Designing a minibinder against orotate phosphoribosyltransferase

The target is orotate phosphoribosyltransferase from Methanospirillum hungatei JF-1.

Target sequence: MVTATLREMLISAEAIRFGDFTLASGKKSTVYIDIKKAITSPAILKKIAAEVLTHSTDFDAVAGVAVGGVPLAVSVSLASDKPYVIIRKEQKGHGLASLIIGDVAGKRILLVEDVTTSGGSAVFGIEQLRSAGAVVTDVIAVVDRNEGAGKTLQGLDITLTPLVRMQDLING

Starting binder sequence: MSEEDKRLLKALVRAFLRLAETPEEKEEIRAYFREAFKMYSEDALKYILEKMDIIDEELNREYFGDDQ

Predicted complex (target, then binder):
Amino acid sequence: MVTATLREMLISAEAIRFGDFTLASGKKSTVYIDIKKAITSPAILKKIAAEVLTHSTDFDAVAGVAVGGVPLAVSVSLASDKPYVIIRKEQKGHGLASLIIGDVAGKRILLVEDVTTSGGSAVFGIEQLRSAGAVVTDVIAVVDRNEGAGKTLQGLDITLTPLVRMQDLING
Amino acid sequence: MSEEDKRLLKALVRAFLRLAETPEEKEEIRAYFREAFKMYSEDALKYILEKMDIIDEELNREYFGDDQ
């Protein structure tokens, strides 16, 4: 019996849907992506973590940008037995808390994302991590929508690896 | 649910509660889990809801308790 691919699992969970959609941005698309439907599934999260580890194992910790990246970072952390790091986009409390939860100084950090579009969220995460003394060379995204993230990240010496490519969704 | 699945779900709750700085953020997290899990698994949702208060108390004790 053939084990389901990540793509098949995401479609079955309706995290990837095909049709004629008007996205929140107002942009039209034949593919709707809502990783929230899949990220809370232990089976899918474990599959994502396994796929991530086929692409990268040379890291000290795995980071995710809140909120969508957090379940991914946790799942990869458990599968790799390495610590996770959370990057907040903003500070809402009154304390002296950093935007980074976890120890990053002097460490090689893998950054994971749920969906990349322009790359803005990933750029923010990379800049926070590097400013705190981390080495970041790779971003793995569950889906990259081919809206500029790859080129943007290449300009920061970052390799972006999508687990599921938009081209495979459109052609499939 | 398997023990591995429970470990993953417990770790997710802990990570999200560590993310929160205010009571409003904690309530947003509870709403997030409720919305996300209601379509996947009644058992997983029940487990998550049961663990939220327990783990929140554990995290408060770690930061403000007399055992530290």
């Amino acid at each position: 019996m053939v084990t389901a691919t990540l793509r098949e699992m995401l479609i079955s969970a309706e995290a990837i849907r095909f049709g004629d959609f008007t996205l929140a941005s107002g942009k039209k698309s034949t593919v709707y992506i809502d990783i929230k439907k899949a990220i809370t599934s232990p089976a899918i999260l474990k599959k994502i973590a396994a796929e991530v580890l086929t692409h990268s194992t040379d890291f000290d910790a795995v980071a995710g940008v809140a909120v969508g990246g957090v379940p991914l970072a946790v799942s990869v952390s458990l599968a790799s037995d390495k610590p996770y790091v959370i990057i907040r986009k903003e500070q809402k409390g009154h304390g002296l808390a950093s935007l980074i939860i976890g120890d990053v100084a002097g460490k090689r950090i893998l950054l994971v994302e749920d969906v990349t579009t322009s790359g803005g969220s990933a750029v923010f995460g990379i800049e926070q991590l590097r400013s705190a003394g981390a080495v970041v060379t790779d971003v793995i995204a569950v889906v990259d929508r081919n809206e500029g993230a790859g080129k943007t990240l290449q300009g920061l010496d970052i390799t972006l690896t999508p687990l599921v490519r938009m081209q495979d969704l459109i052609n499939g | 649910m398997s023990e591995e699945d429970k470990r993953l779900l417990k770790a997710l709750v802990r990570a999200f509660l560590r993310l929160a700085e205010t009571p409003e953020e904690k309530e947003e997290i509870r709403a997030y889990f409720r919305e996300a899990f209601k379509m996947y698994s009644e058992d997983a949702l029940k487990y998550i809801l049961e663990k939220m208060d327990i783990i929140d108390e554990e995290l408060n004790r770690e930061y403000f308790g007399d055992d530290q």

All structures and binding outcomes described here are computed predictions, not measurements.

The first variant changes the binder by Leu12→Val/Glu21→Gln/Ala36→His. In the starting design, the initial reference, Leu12 in helix 1 packs against the target's Leu45, Pro71 and Val74, and Ala36 in helix 2 grazes its Thr40. Glu21, in the intervening loop, forms a salt bridge with target Arg88 and hydrogen bonds to the Lys92 and Gly93 backbone. The variant is predicted to bind about as strongly as the reference, which stays. Val12 loses Leu45 and Gln21 merely rests against Arg88, while His36 reaches target Lys36. The losses may be minor or offset by this gain.

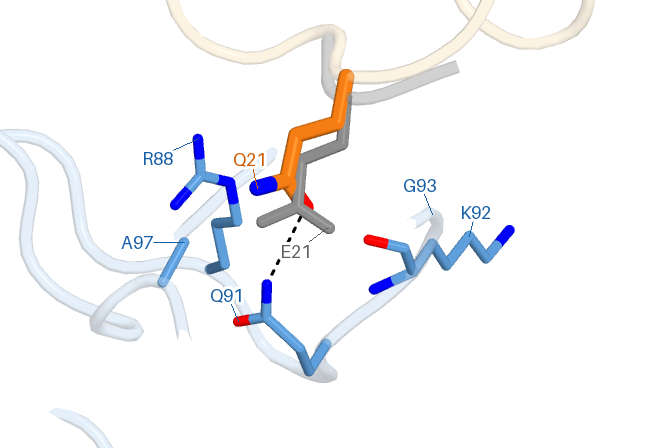
Glu21→Gln beside target Arg88, Lys92 and Gly93, with the old side chain gray, the new one orange and target residues blue. These views use one predicted model apiece and draw its polar contacts as dashes; the description keeps to bonds found in a majority of the models.

In Leu19→Tyr/Glu21→Tyr/Tyr40→Leu, the original Leu19, ending helix 1, touches the target's Ala66 and Arg88, hydrogen bonding to the latter through its backbone. Tyr40 in helix 2 lies against target Ser41. Should these changes be adopted, the target is expected to be held far more weakly. No reliable pose emerges, perhaps because two new rings crowd the region around Arg88.

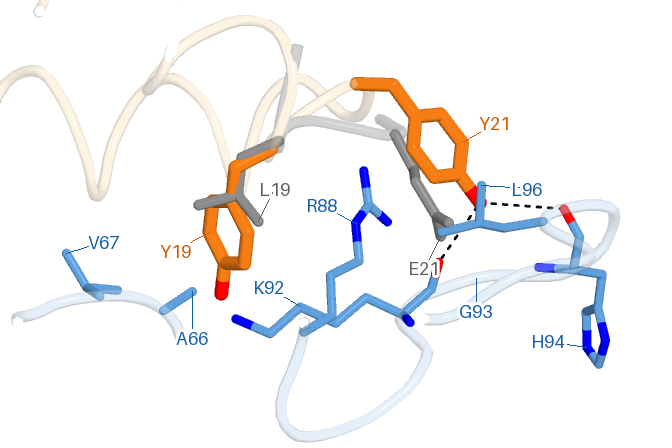
Leu19→Tyr and Glu21→Tyr near target Ala66, Arg88 and Lys92.

Arg7→Ile/Glu21→Thr replaces a helix 1 arginine that brushes target Leu78, along with the loop glutamate. This sequence binds more loosely in the model. Ile7 packs against Leu78, but Thr21 only skims target His94. Binder Leu19 trades Arg88 packing for Ile86, and Leu12 loses Leu45. Threonine probably lacks the reach to engage Arg88.

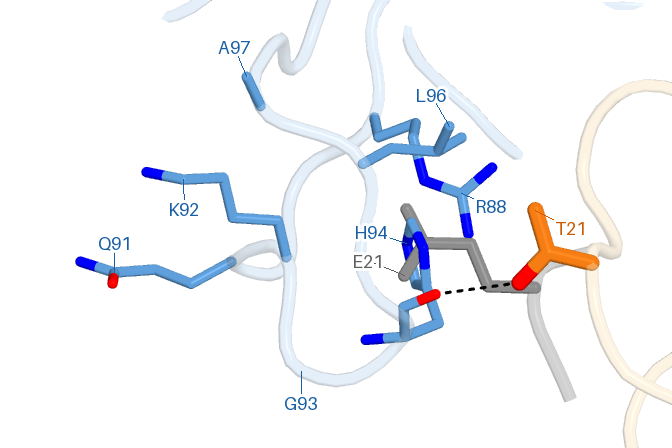
Glu21→Thr near target Arg88, Gly93 and His94.

Ala15→Ile/Tyr32→Val/Glu35→Asp alters a helix 1 alanine lying against target Tyr84, a helix 2 tyrosine against target Lys36, and a glutamate with no steady contact. Predicted binding is far weaker than that of the reference, and the pose is uncertain. Isoleucine may not fit beside Tyr84, although losing the Tyr32 ring could also matter.

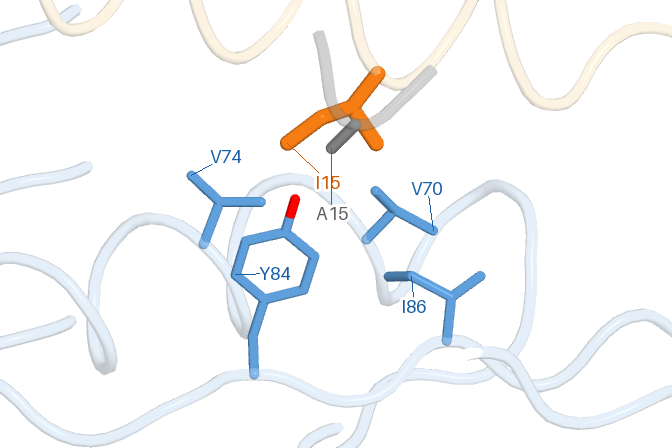
Ala15→Ile among target Val70, Val74, Tyr84 and Ile86.

Ala20→Glu/Glu21→Phe/Tyr40→Met changes both binder loop residues beside target Arg88, which Ala20 only grazes, and the tyrosine on Ser41. With these changes, the target would be held far more weakly, according to the model. No pose is dependable. An acid at position 20 apparently cannot compensate for a ring at 21, the loss of Tyr40, or both.

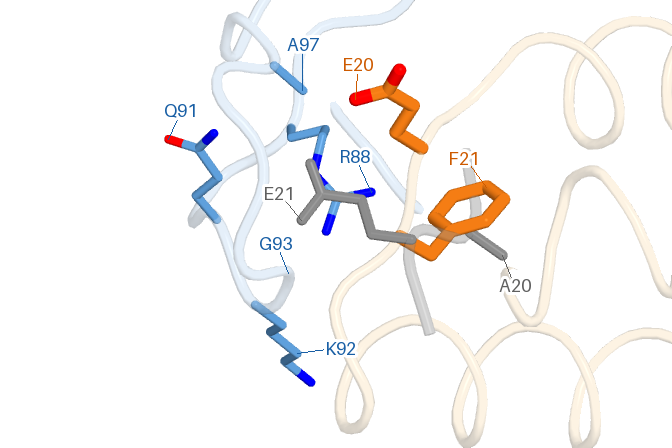
Ala20→Glu and Glu21→Phe, laid onto the reference pose, near target Arg88 and Lys92.

Leu19→Glu/Glu21→Tyr/Tyr40→Glu revisits the binder's contacts with target Ala66, Arg88 and Ser41. The sequence is predicted to bind much more loosely, with no settled pose. Burying a charge in place of Leu19 is plausibly costly, though the other changes may share responsibility.

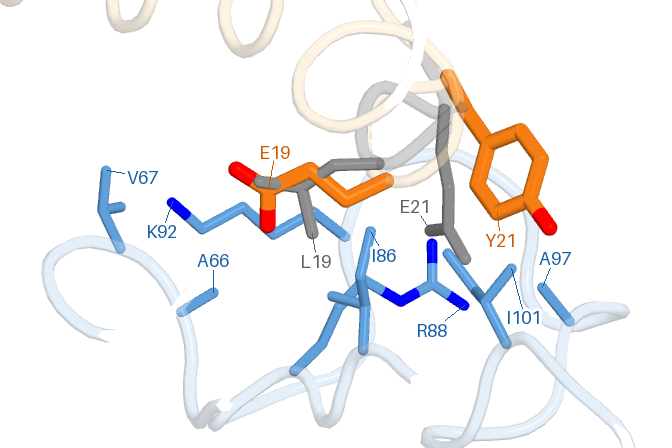
Leu19→Glu and Glu21→Tyr near target Ala66, Ile86 and Arg88.

Arg7→Met/Glu21→Lys replaces the arginine near target Leu78 and the acid paired with Arg88. The variant's computed binding is weaker than the reference's. Met7 finds no steady partner, and Lys21 touches Arg88 without a salt bridge. Binder Leu12 and Leu19 lose their packing on Leu45 and Arg88, respectively. A positive charge likely suits this basic target loop poorly.

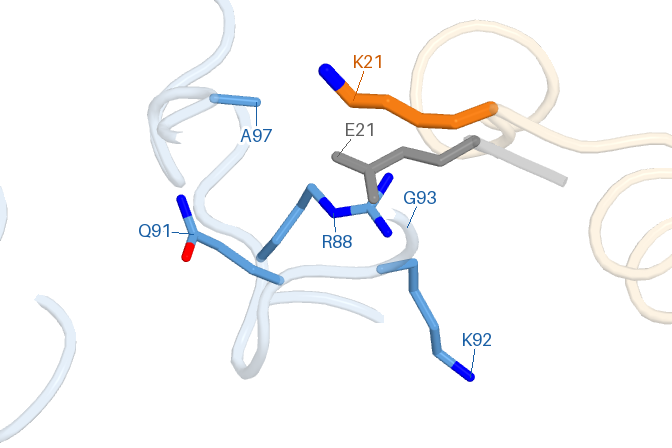
Glu21→Lys near target Arg88 and Lys92.

Glu4→Trp/Leu8→Phe lies early in helix 1, where Glu4 pairs with target Lys46 and Leu8 nestles among its Pro42, Leu45, Ser75 and Leu78. Should it be adopted, the predicted hold on the target becomes far weaker. The model cannot place the binder confidently. The changes remove an ion pair and may overfill a hollow suited to leucine.

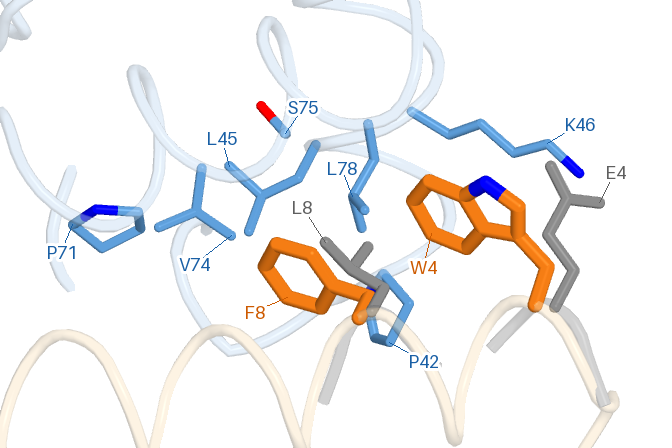
Glu4→Trp and Leu8→Phe near target Pro42, Leu45, Lys46 and Leu78.

Leu19→Ile/Glu21→Gly changes the binder's two main partners of target Arg88. The sequence is expected to bind more loosely. Ile19 keeps the backbone hydrogen bond and packs against target Ile86, Arg88 and Ile101, whereas Gly21 only skims Lys92, Gly93 and His94. The missing glutamate side chain seems the likelier cause.

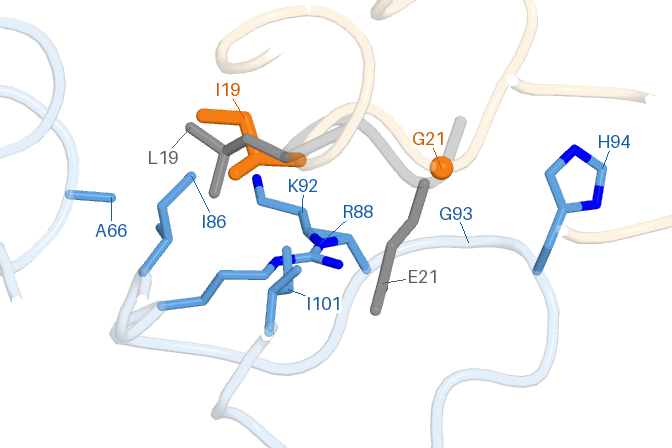
Leu19→Ile and Glu21→Gly near target Ile86, Arg88 and Ile101.

Arg7→Leu/Leu19→Asp/Tyr32→Glu replaces binder residues that meet target Leu78, Ala66 with Arg88, and Lys36, respectively. The variant is predicted to bind far less strongly than the reference and has no trustworthy pose. An acid at position 19 again faces largely nonpolar surroundings, a possible cause even with Glu21 intact.

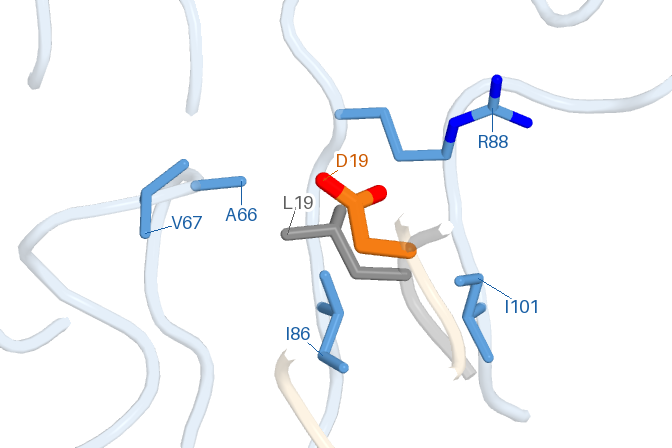
Leu19→Asp near target Ala66, Val67, Ile86 and Arg88.

Glu4→Asp/Leu9→Tyr/Ala36→Gln alters the partner of target Lys46, a helix 1 leucine on Pro42, and the alanine near Thr40. With these changes, the target is expected to be held more tightly, and the variant becomes the reference. Tyr9 keeps Pro42 and hydrogen bonds to the Thr40 backbone. Asp4 only grazes Lys46, and Gln36 lightly touches target Lys36, Ile39 and Thr40. Binder Ala11 gains Leu78, while Leu8 loses Ser75, Leu12 loses Leu45 and Glu21 loses its bond to Lys92. The tyrosine hydroxyl may explain the gain, but its effect is not isolated.

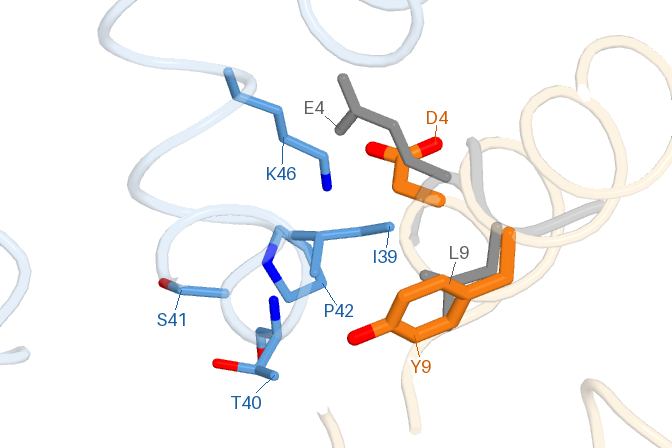
Glu4→Asp and Leu9→Tyr near target Thr40, Pro42 and Lys46.

Glu25→Asp/Glu28→Tyr/Gln36→Arg falls within helix 2. Glu25 brushes target Lys92, Glu28 has no steady partner, and Gln36 makes the light contacts just described. The sequence binds with essentially unchanged tightness in the model and is not kept. Asp25 and Tyr28 make no lasting contact, and Arg36 skims target Lys36 and Thr40, suggesting that these positions are peripheral here.

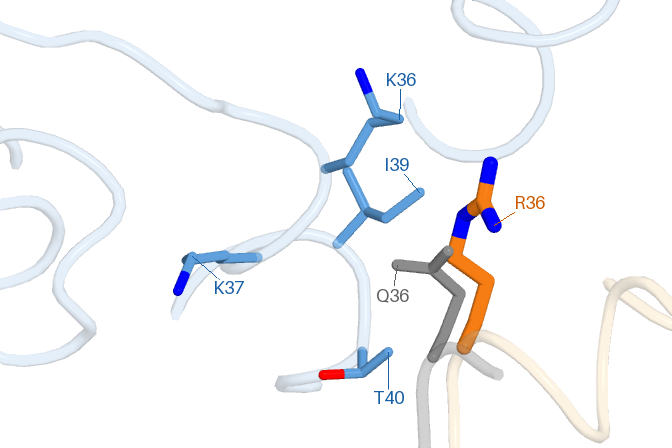
Gln36→Arg near target Lys36, Ile39 and Thr40.

Arg7→His/Ala15→Leu/Glu21→Arg changes the binder residues facing target Leu78, Tyr84 and Arg88. Predicted binding falls far below that of the reference, leaving no reliable pose. Both crowding at position 15 and repulsion between Arg21 and target Arg88 would fit the earlier variants.

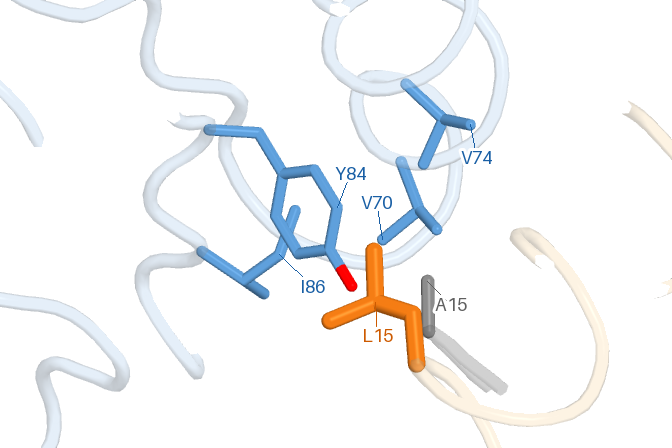
Ala15→Leu among target Val70, Val74, Tyr84 and Ile86.

In Arg18→Phe/Phe37→Ser, the original Arg18 in helix 1 hydrogen bonds to target Tyr84, bonds through its backbone to Arg88 and packs against Ile101. Phe37 in helix 2 covers target Thr40. Should both be replaced, the modelled hold is far weaker. No convincing pose remains, perhaps because serine leaves a gap over Thr40 or a rigid ring fits poorly at position 18.

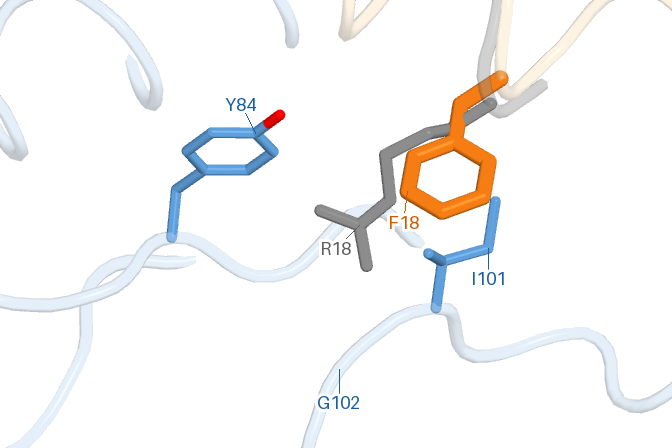
Arg18→Phe near target Tyr84, Ile101 and Gly102.

Gln36→Arg/Phe37→Tyr changes the neighboring binder residues that graze target Lys36, Ile39 and Thr40 and cover Thr40, respectively. The sequence is predicted to bind more tightly and becomes the reference. Arg36 packs against target Lys36, Tyr37 stays on Thr40 and binder Tyr40 gains Pro42, although Tyr9 loses its hydrogen bond. Since Arg36 brought no gain in its earlier combination, Tyr37 or the pairing may be responsible.

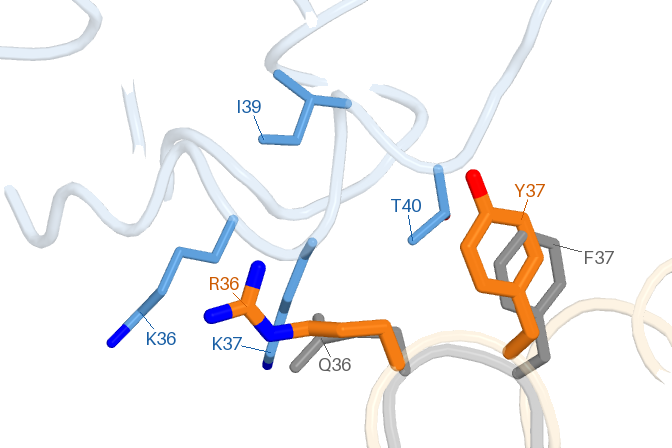
Gln36→Arg and Phe37→Tyr near target Lys36 and Thr40.

Ala11→His/Leu12→Ile/Tyr63→Arg alters helix 1 residues lying on target Leu78 and on Pro71 and Val74, plus a helix 3 tyrosine without steady contact. The variant is computed to bind more strongly than the reference and replaces it. His11 and Ile12 keep the same partners, Arg63 makes no lasting contact, and Tyr9 regains its bond to target Thr40. Closer packing is possible, but the contacts do not identify which change helps.

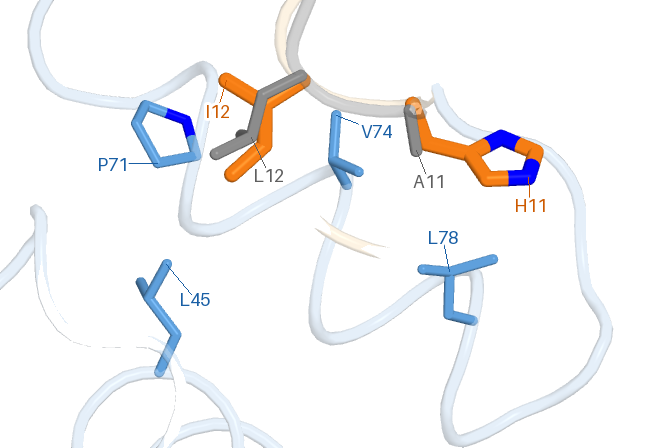
Ala11→His and Leu12→Ile near target Pro71, Val74 and Leu78.

Phe16→His/Arg18→Leu/Lys46→Ala replaces a helix 1 ring on target Val67, Val70 and Pro71, the arginine on Tyr84 and Ile101, and a binder helix 3 lysine with no steady partner. Should it be adopted, the target is expected to be held about equally tightly, so the reference stands. His16 retains only Val70 and Leu18 only Ile101, while Leu19 regains packing on Arg88. The hydrogen bond from Arg18 to Tyr84 thus appears dispensable.

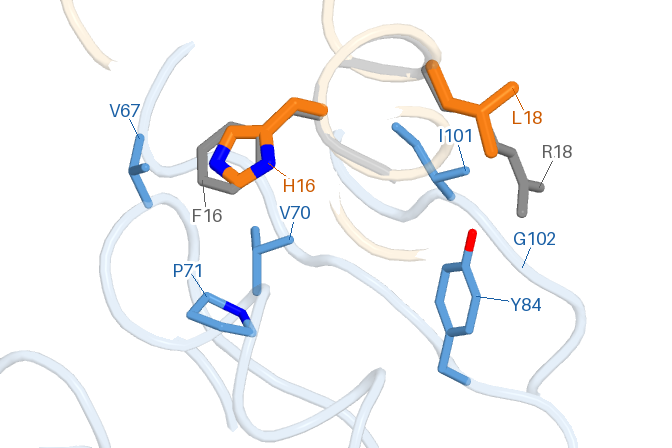
Phe16→His and Arg18→Leu near target Val70, Tyr84 and Ile101.

The best design carries Glu4→Asp/Leu9→Tyr/Ala11→His/Leu12→Ile/Ala36→Arg/Phe37→Tyr/Tyr63→Arg. Its modelled interface is confident, and it is predicted to bind far more strongly than the starting design.

Final binder sequence: MSEDDKRLYKHIVRAFLRLAETPEEKEEIRAYFRERYKMYSEDALKYILEKMDIIDEELNRERFGDDQ

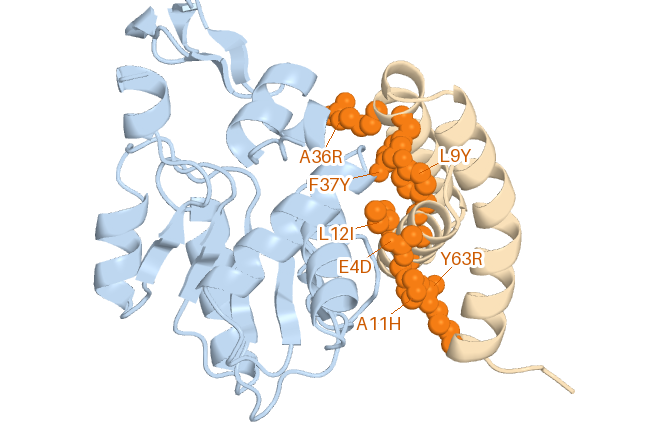
The final complex, with the target pale blue, the binder pale orange and side chains that differ from the start as orange spheres.

For this target, the predictions favor a binder whose first helix lays a largely nonpolar face along the surface. Leu8 sits among the target's Pro42, Leu45, Ser75 and Leu78, an aliphatic residue at 12 on Pro71 and Val74, a small Ala15 against Tyr84, and Leu19 on Ala66, Ile86 and Ile101, with its backbone bonded to Arg88. Positions 16 and 18 add packing but seem more tolerant. Around this face, binder acids at 4 and 5 pair with target Lys46, and tyrosines at 9, 37 and 40 cover the target's Thr40 to Pro42 stretch, flanked by His11 on Leu78 and Arg36 on target Lys36.

The predictions also favor keeping binder Glu21 beside the target's basic loop. Glutamine is the only replacement seen without a predicted loss, and in the final model Glu21 rests on target His94 while Glu28 pairs with Lys92, so a long polar side chain may matter more than one particular salt bridge. The changes to avoid, though each is seen only in combination, are added bulk at 8 or 15, acids or a ring at 19, small, aromatic or basic residues at 21, and loss of the rings at 32, 37 and 40.